Recognition of a YhcH/YjgK/YiaL family protein by a minibinder

The site on this YhcH/YjgK/YiaL family protein from Capnocytophaga mixes nonpolar side chains with acidic and basic ones, spread over strands and loops. A partner has to cover the nonpolar surface while compensating any charged group from which it strips water.

Target sequence: MIVAHLNHSERYEKLHPAFTKVFAHIKQTNFLNLELGKIEFDGEDVFFINAEPECLSKENQVLEYHQKYLDIHVLLTGEETIGWKSLTDCKHEKKAFNTEEDYGLYEDQPTTYVTLQPKHFAIVYPEDAHAPIIGQGKIRKIVVKIKVL

Starting binder, 92 residues: GLTEDEEYDLEARKLRKYIEREYKKLVRKFKKADKKNDKKAYRKIKKEAGRLQKYVEKFINKYPPPDPYIFLQNAPSQLRKMMEKIEKALKQ

Folding the sequences together gives this model.
Amino acid sequence: MIVAHLNHSERYEKLHPAFTKVFAHIKQTNFLNLELGKIEFDGEDVFFINAEPECLSKENQVLEYHQKYLDIHVLLTGEETIGWKSLTDCKHEKKAFNTEEDYGLYEDQPTTYVTLQPKHFAIVYPEDAHAPIIGQGKIRKIVVKIKVL
Amino acid sequence: GLTEDEEYDLEARKLRKYIEREYKKLVRKFKKADKKNDKKAYRKIKKEAGRLQKYVEKFINKYPPPDPYIFLQNAPSQLRKMMEKIEKALKQ
Repeated sequence: MIVAHLNHSERYEKLHPAFTKVFAHIKQTNFLNLELGKIEFDGEDVFFINAEPECLSKENQVLEYHQKYLDIHVLLTGEETIGWKSLTDCKHEKKAFNTEEDYGLYEDQPTTYVTLQPKHFAIVYPEDAHAPIIGQGKIRKIVVKIKVL
Repeated sequence: GLTEDEEYDLEARKLRKYIEREYKKLVRKFKKADKKNDKKAYRKIKKEAGRLQKYVEKFINKYPPPDPYIFLQNAPSQLRKMMEKIEKALKQ
């Protein structure tokens, strides 16, 4: 999992062919003025989720993971803590992987927590089990889903 | 009997379908009421939206939605925005 400020996205943009265009779009778009929900960007290969979730306590959030897509989480307003554990180390399955919906769940405790401030991002790969939206109150965030190579 | 994981998954899927159906029904009712400026329908829809919002918030606390359920992550805010639009319409 990569955690950084949007001002330094260039360091990571060669990790996937789509990243340069995705980070440029993130920086050029005021998502606070757009409607909530899915935003198409490049067919099924890249799409954005514009969200205003209510944060959950650590106790109430579980680890999720994906196989078809990687995520870029970008915080727009508020504060978000994301729990992390290497999928390789996860042992306590809560939900078997569902290929149609591209997720599975583990009830393992995260081994690391990171706290994002506005303009911070986290790149979450399939091997990164993660527990997002930990905190208090409502936040504004985007999640970019990018099909893995 | 079902394991705890199977019970979680089955109940979560049933509740997702219920919420999605009720949300779609409210959107249709709101569009019809808005087209006719039907203030009686507005008041009824506002009450229904408030109840559904509370129900969705309870669901999210019990069954935190992963990314595939984006409408659940946004549903409370979308229902609140619908109720705000109705309040403005009732005041003209």

At the outset, binder helix 1 lies against target Lys94 and Lys95, a binder loop passes target Glu64 and Tyr103, and helix 3 meets the target from Ile49 to Glu52. All structures and effects on binding here are computed predictions, not measurements. Each candidate is made from the best design so far, called the reference, and compared with it.

1. D5S with D34L is predicted to give a better binder. In binder helix 1, Asp5 rests on target Lys94 but lies near the like charge of Glu107. Ser5 instead sits against target Lys95 and hydrogen-bonds to the Ala96 backbone. Trading repulsion for a hydrogen bond plausibly helps, although binder position 34, which has no lasting target contact, could contribute indirectly. Both edits enter the reference.

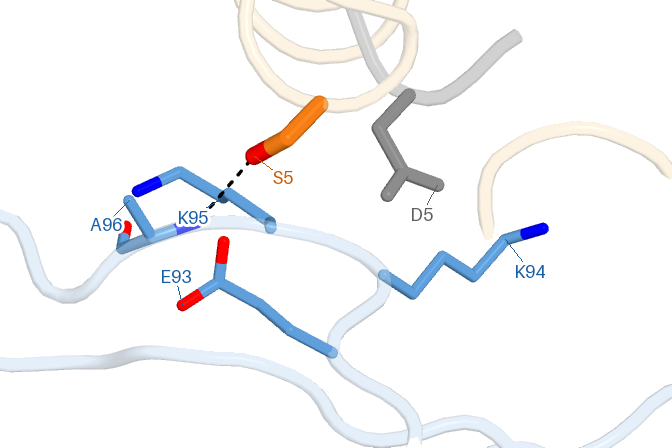
D5S, with the old side chain in gray, the new in orange, and target Glu93 to Ala96 in blue. Here and below, any dashes link polar atoms that lie close in one sampled model; the text goes by what most predictions agree on, which may be fewer bonds.

2. With I60R and I70F, the binder is expected to bind much as before. In binder helix 2, Ile60 only grazes target Leu56, whereas Arg60 lies against it and hydrogen-bonds to the Glu54 backbone. In helix 3, Phe70 keeps target Gly37 and Ile49 but exchanges Ala51 for Lys38. Binder Pro64 loses target Leu56, so gains and losses may cancel. The reference stands.

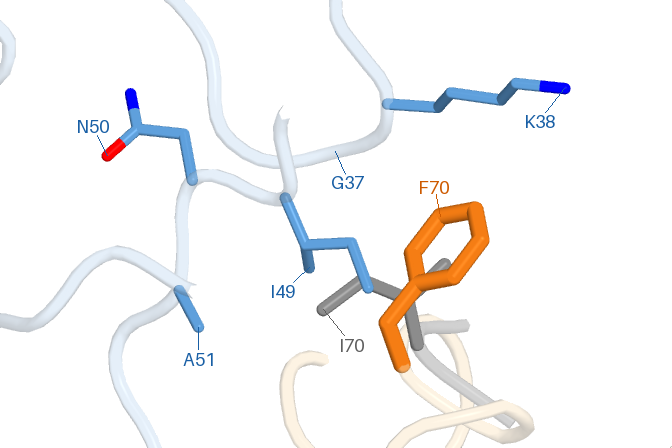
I70F beside target Gly37, Lys38, Ile49 and Ala51.

3. The pair S5Y and S77K falls far below the reference in predicted binding. The binder's serines hydrogen-bond to target Ala96 from helix 1 and Glu52 from helix 3, and larger side chains may not fit these close approaches. The candidate cannot be placed reliably on the target, so its contacts are unknown.

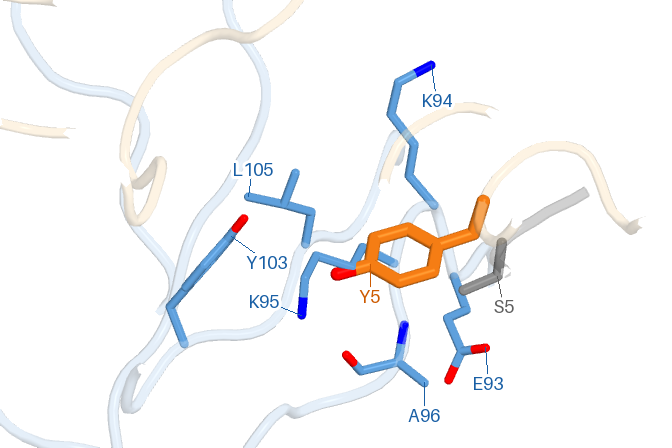
S5Y laid onto the earlier pose, near target Lys94, Lys95 and Ala96.

4. R13Y with R80W is predicted to give a much worse binder. Binder Arg13, in helix 1, forms a salt bridge with target Glu101, while Tyr13 finds no stable partner. In helix 3, Trp80 removes a like charge near target Lys138 but hardly reaches it, and binder Ser77 loses its bond to the target Glu52 backbone. The lost polar contacts probably outweigh the relief.

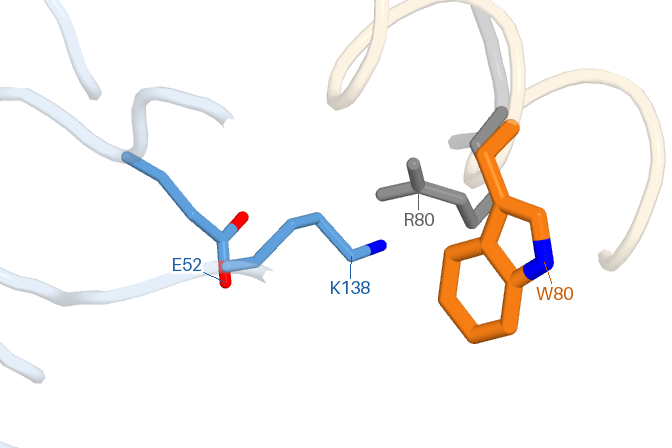
R80W beside target Glu52 and Lys138.

5. With D9N and P66W, the binder is expected to bind far less avidly. Asparagine cannot keep the salt bridge from binder Asp9 in helix 1 to target Lys95, and tryptophan replaces a compact, rigid loop proline resting on target Tyr103. Either could be responsible, since no dependable arrangement of the complex emerges.

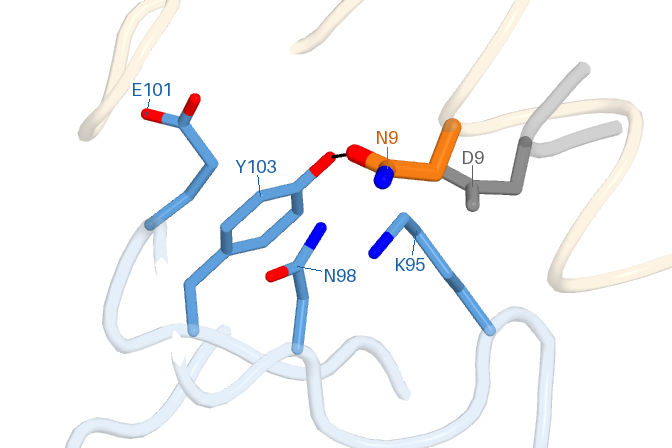
D9N beside target Lys95, Asn98, Glu101 and Tyr103.

6. The pair N61G and K81E underperforms the reference in the prediction. Binder Asn61 only brushes target Leu56 and Asn60, as binder Lys81 does target Leu36, and neither replacement holds a contact. Such small losses explain little, although glycine may destabilize helix 2.

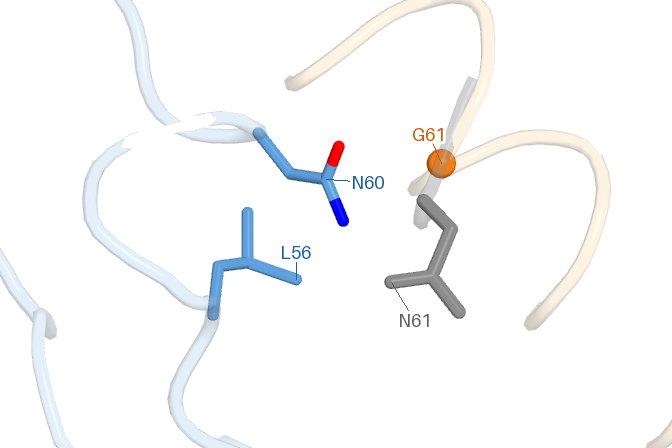
N61G beside target Leu56 and Asn60.

7. D67T with Y69K is predicted to give a better binder. In the binder loop, Asp67 brings negative charge close to target Glu64 and Asp71, whereas neutral Thr67 hydrogen-bonds to Glu64. Binder Lys69 replaces the tyrosine's hydrogen bond to target Glu101 with a salt bridge, giving up contact with Tyr103. Both edits appear to suit this acidic surface, and both enter the reference.

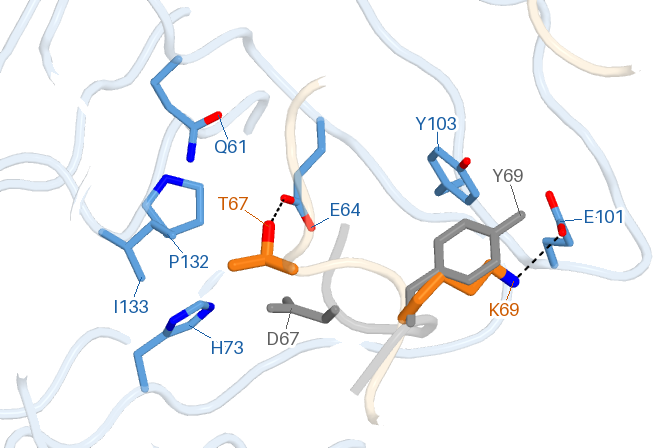
D67T and Y69K beside target Glu64, Glu101 and Tyr103.

8. With S5D and P68I, the binder is expected to hold the target far more weakly. Binder Asp5 lacks the serine's bond to the target Ala96 backbone. In the loop, Pro68 rests on target Tyr103, but Ile68 merely skims Glu101. The binder shifts, and its Tyr8 and Asp9 lose their packing against target Lys94 and Lys95. The proline may help hold the interface in register.

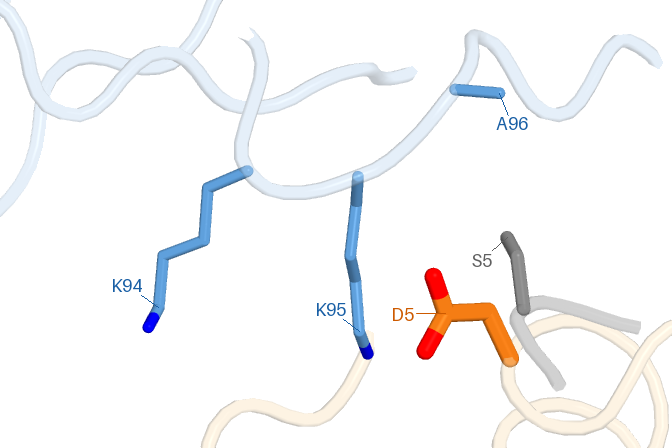
S5D near target Lys94, Lys95 and Ala96, with the old binder laid onto the new pose.

9. The pair I70Y and Q73W outperforms the reference in predicted binding. In binder helix 3, Tyr70 covers target Gly37, Lys38 and Ile49, as isoleucine does. Binder Gln73 touches only target Ala51, while Trp73 extends to Pro53 and Ile133. Burial of this nonpolar patch under the broad indole ring is the likelier source of the gain, though it is not isolated. Both edits are carried forward.

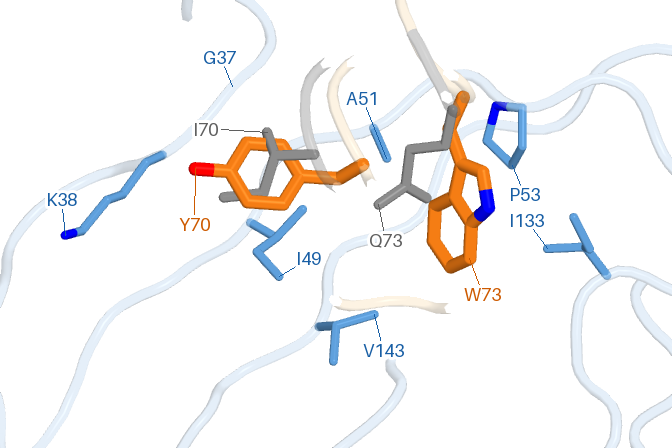
Q73W and I70Y beside target Gly37, Lys38, Ile49, Ala51, Pro53 and Ile133.

10. S77Y with K81E is computed to give a much worse binder. In binder helix 3, Tyr77 lies against target Leu36 and Glu52 but forfeits the serine's hydrogen bond to Glu52, while Glu81 loses the lysine's faint contact with both. Helix 1 also loses contacts with target Lys94 and Lys95, suggesting that the disturbance spreads across the interface.

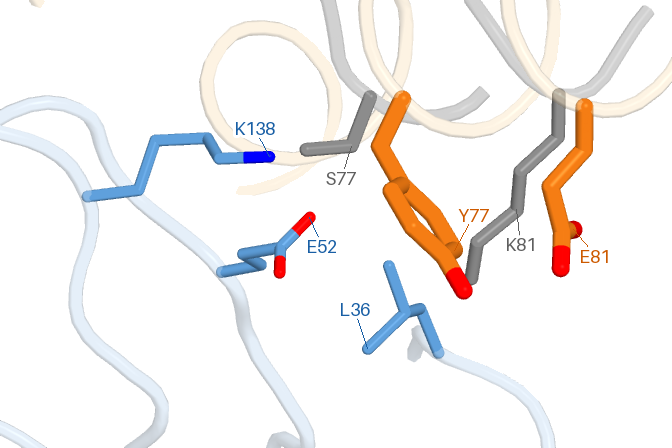
S77Y and K81E beside target Leu36, Glu52 and Lys138.

11. With S5D and W73Q, the binder is expected to bind far less tightly. Binder Gln73 retains target Pro53 but uncovers Ala51 and Ile133. Binder Asp5 touches target Lys95 in place of the serine's bond to the Lys94 backbone. The result fits a role for the large ring, although both reversions may contribute.

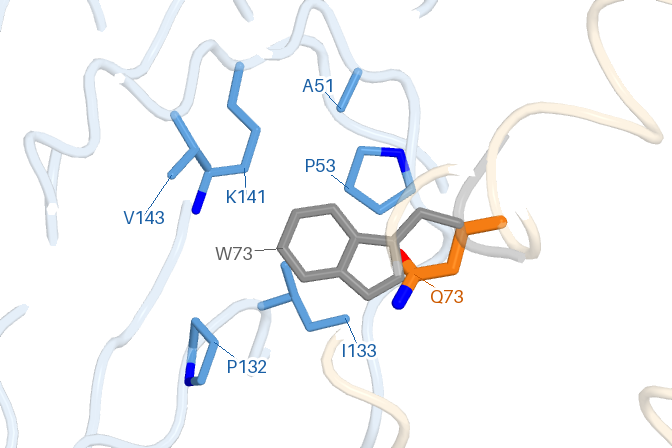
W73Q beside target Ala51, Pro53 and Ile133.

12. The pair P64V and T67S trails far behind the reference in the prediction. In the binder loop, Val64 meets target Val62 where proline meets Leu56. Binder Ser67 keeps neither the threonine's hydrogen bonds to target Glu64 nor its contact with Val143. Removing a proline ring and a branched side chain together may leave the loop too flexible.

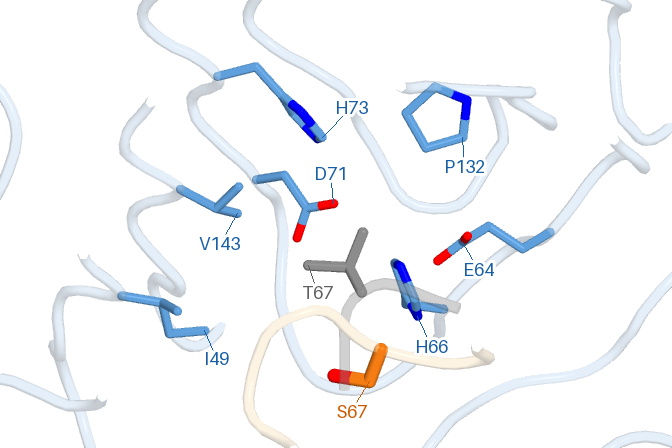
T67S beside target Glu64, His66 and Val143.

13. Y70L with F71D is predicted to give a much worse binder. In binder helix 3, Leu70 abandons the tyrosine's contacts with target Gly37, Lys38 and Ile49. Binder position 71 has no persistent target contact either way, but replacing an aromatic ring with a charge could upset the binder's own packing. The neighboring loop also loses contacts with target Glu64 and Tyr103.

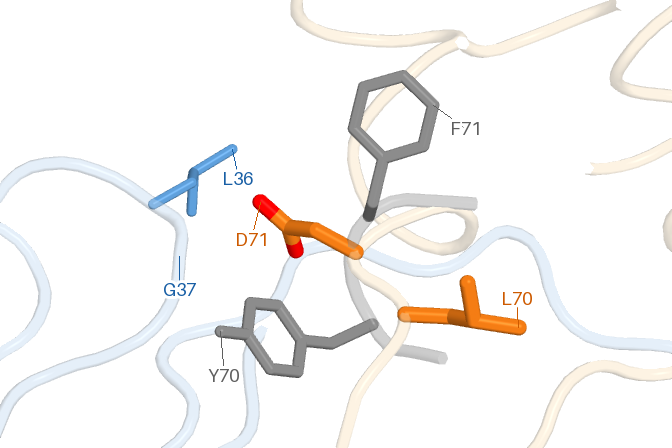
Y70L and F71D near target Leu36 and Gly37, with the old binder laid onto the new pose.

14. With S5D and T67S, the binder is expected to bind about as well as before. Binder Asp5 trades the bond to the target Lys94 backbone for a salt bridge with that lysine, but again approaches Glu107. Binder Ser67 loses target Val143 yet hydrogen-bonds to Glu64, His66 and Lys145. This tolerance points toward the partner edits as the main trouble in candidates 8, 11 and 12. The reference is unchanged.

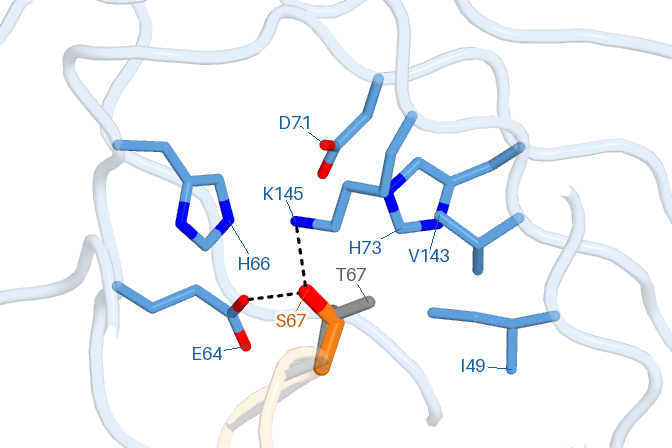
T67S beside target Glu64, His66, Val143 and Lys145.

15. The pair S5I and P66N ranks far below the reference in predicted binding. Binder Ile5 lies along target Glu93 to Lys95, but has no hydroxyl to offer the backbone. In the loop, Asn66 keeps the proline's contact with target Glu64 and loses Tyr103, while binder Pro64 leaves target Leu56. A lost hydrogen bond and a looser loop are both plausible causes.

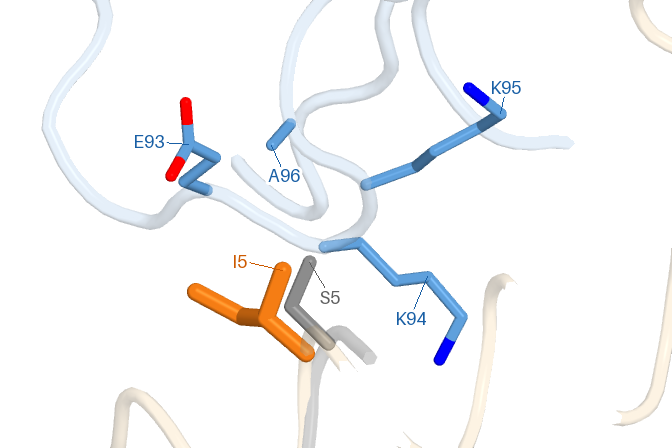
S5I beside target Glu93 to Ala96.

16. S5F with P68Q is computed to give a much worse binder. Binder Phe5 leans on target Lys94 and Lys95 without the serine's hydrogen bond. In the loop, Gln68 gives up the proline's contacts with target His66 and Tyr103. A flexible amide probably suits these aromatic rings less well, though the two edits cannot be separated.

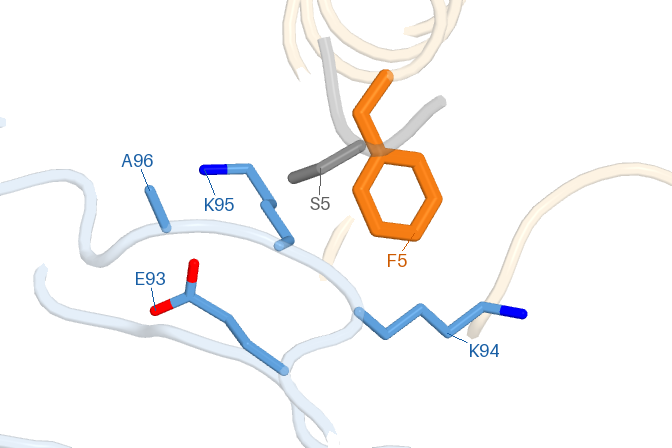
S5F beside target Glu93 to Ala96.

17. With S77R and Q78I, the binder is expected to bind far less avidly. In binder helix 3, Arg77 replaces the serine's hydrogen bond to target Glu52 with a salt bridge and reaches Leu36, which Ile78, unlike glutamine, no longer touches. Binder Ser5, Pro66 and Pro68 all lose contacts, so making room for arginine may cost more than the charge pair returns.

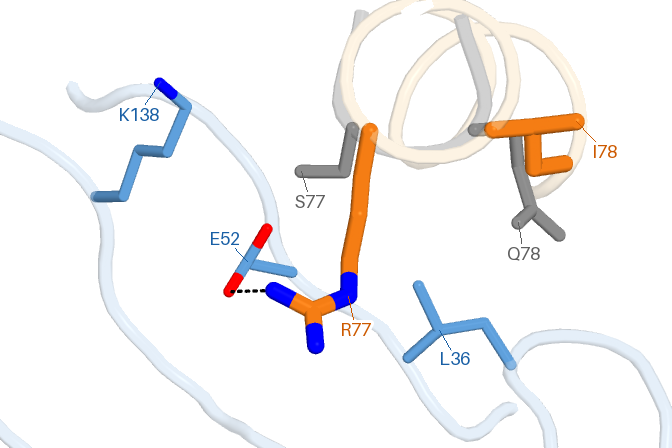
S77R and Q78I beside target Leu36, Glu52 and Lys138.

The best design is candidate 9, carrying D5S, D34L, D67T, Y69K, I70Y and Q73W. It is predicted to bind far better than the starting binder, and its interface is modelled with confidence.

Final sequence: GLTESEEYDLEARKLRKYIEREYKKLVRKFKKALKKNDKKAYRKIKKEAGRLQKYVEKFINKYPPPTPKYFLWNAPSQLRKMMEKIEKALKQ

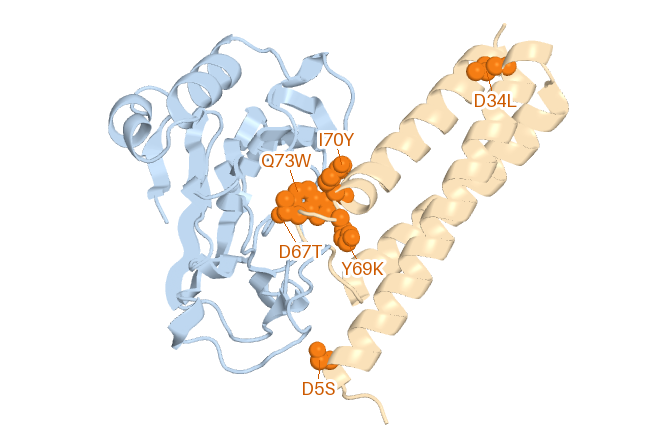
The final complex, with the target in pale blue, the binder in pale orange, and side chains that differ from the start as orange spheres.

Because the edits come in pairs, preferences at single positions remain inferences. In binder helix 3, the predictions favor tryptophan at 73 over target Ala51, Pro53 and Ile133, and tyrosine at 70 against target Ile49, where isoleucine and phenylalanine also appear to fit. Binder Asn74, a small Ser77 and Arg80 supply polar partners for target Glu52.

In the binder loop, they favor prolines at 64, 66 and 68, a neutral hydroxyl at 67 facing target Glu64, and lysine at 69 facing target Glu101. In helix 1, they favor serine at 5, with aspartate tolerated in one pairing, and retain Tyr8 and Asp9 against target Lys94 and Lys95. The predictions argue against replacing those prolines, adding bulk at binder position 5 or 77, or placing an acid at 71 or 81.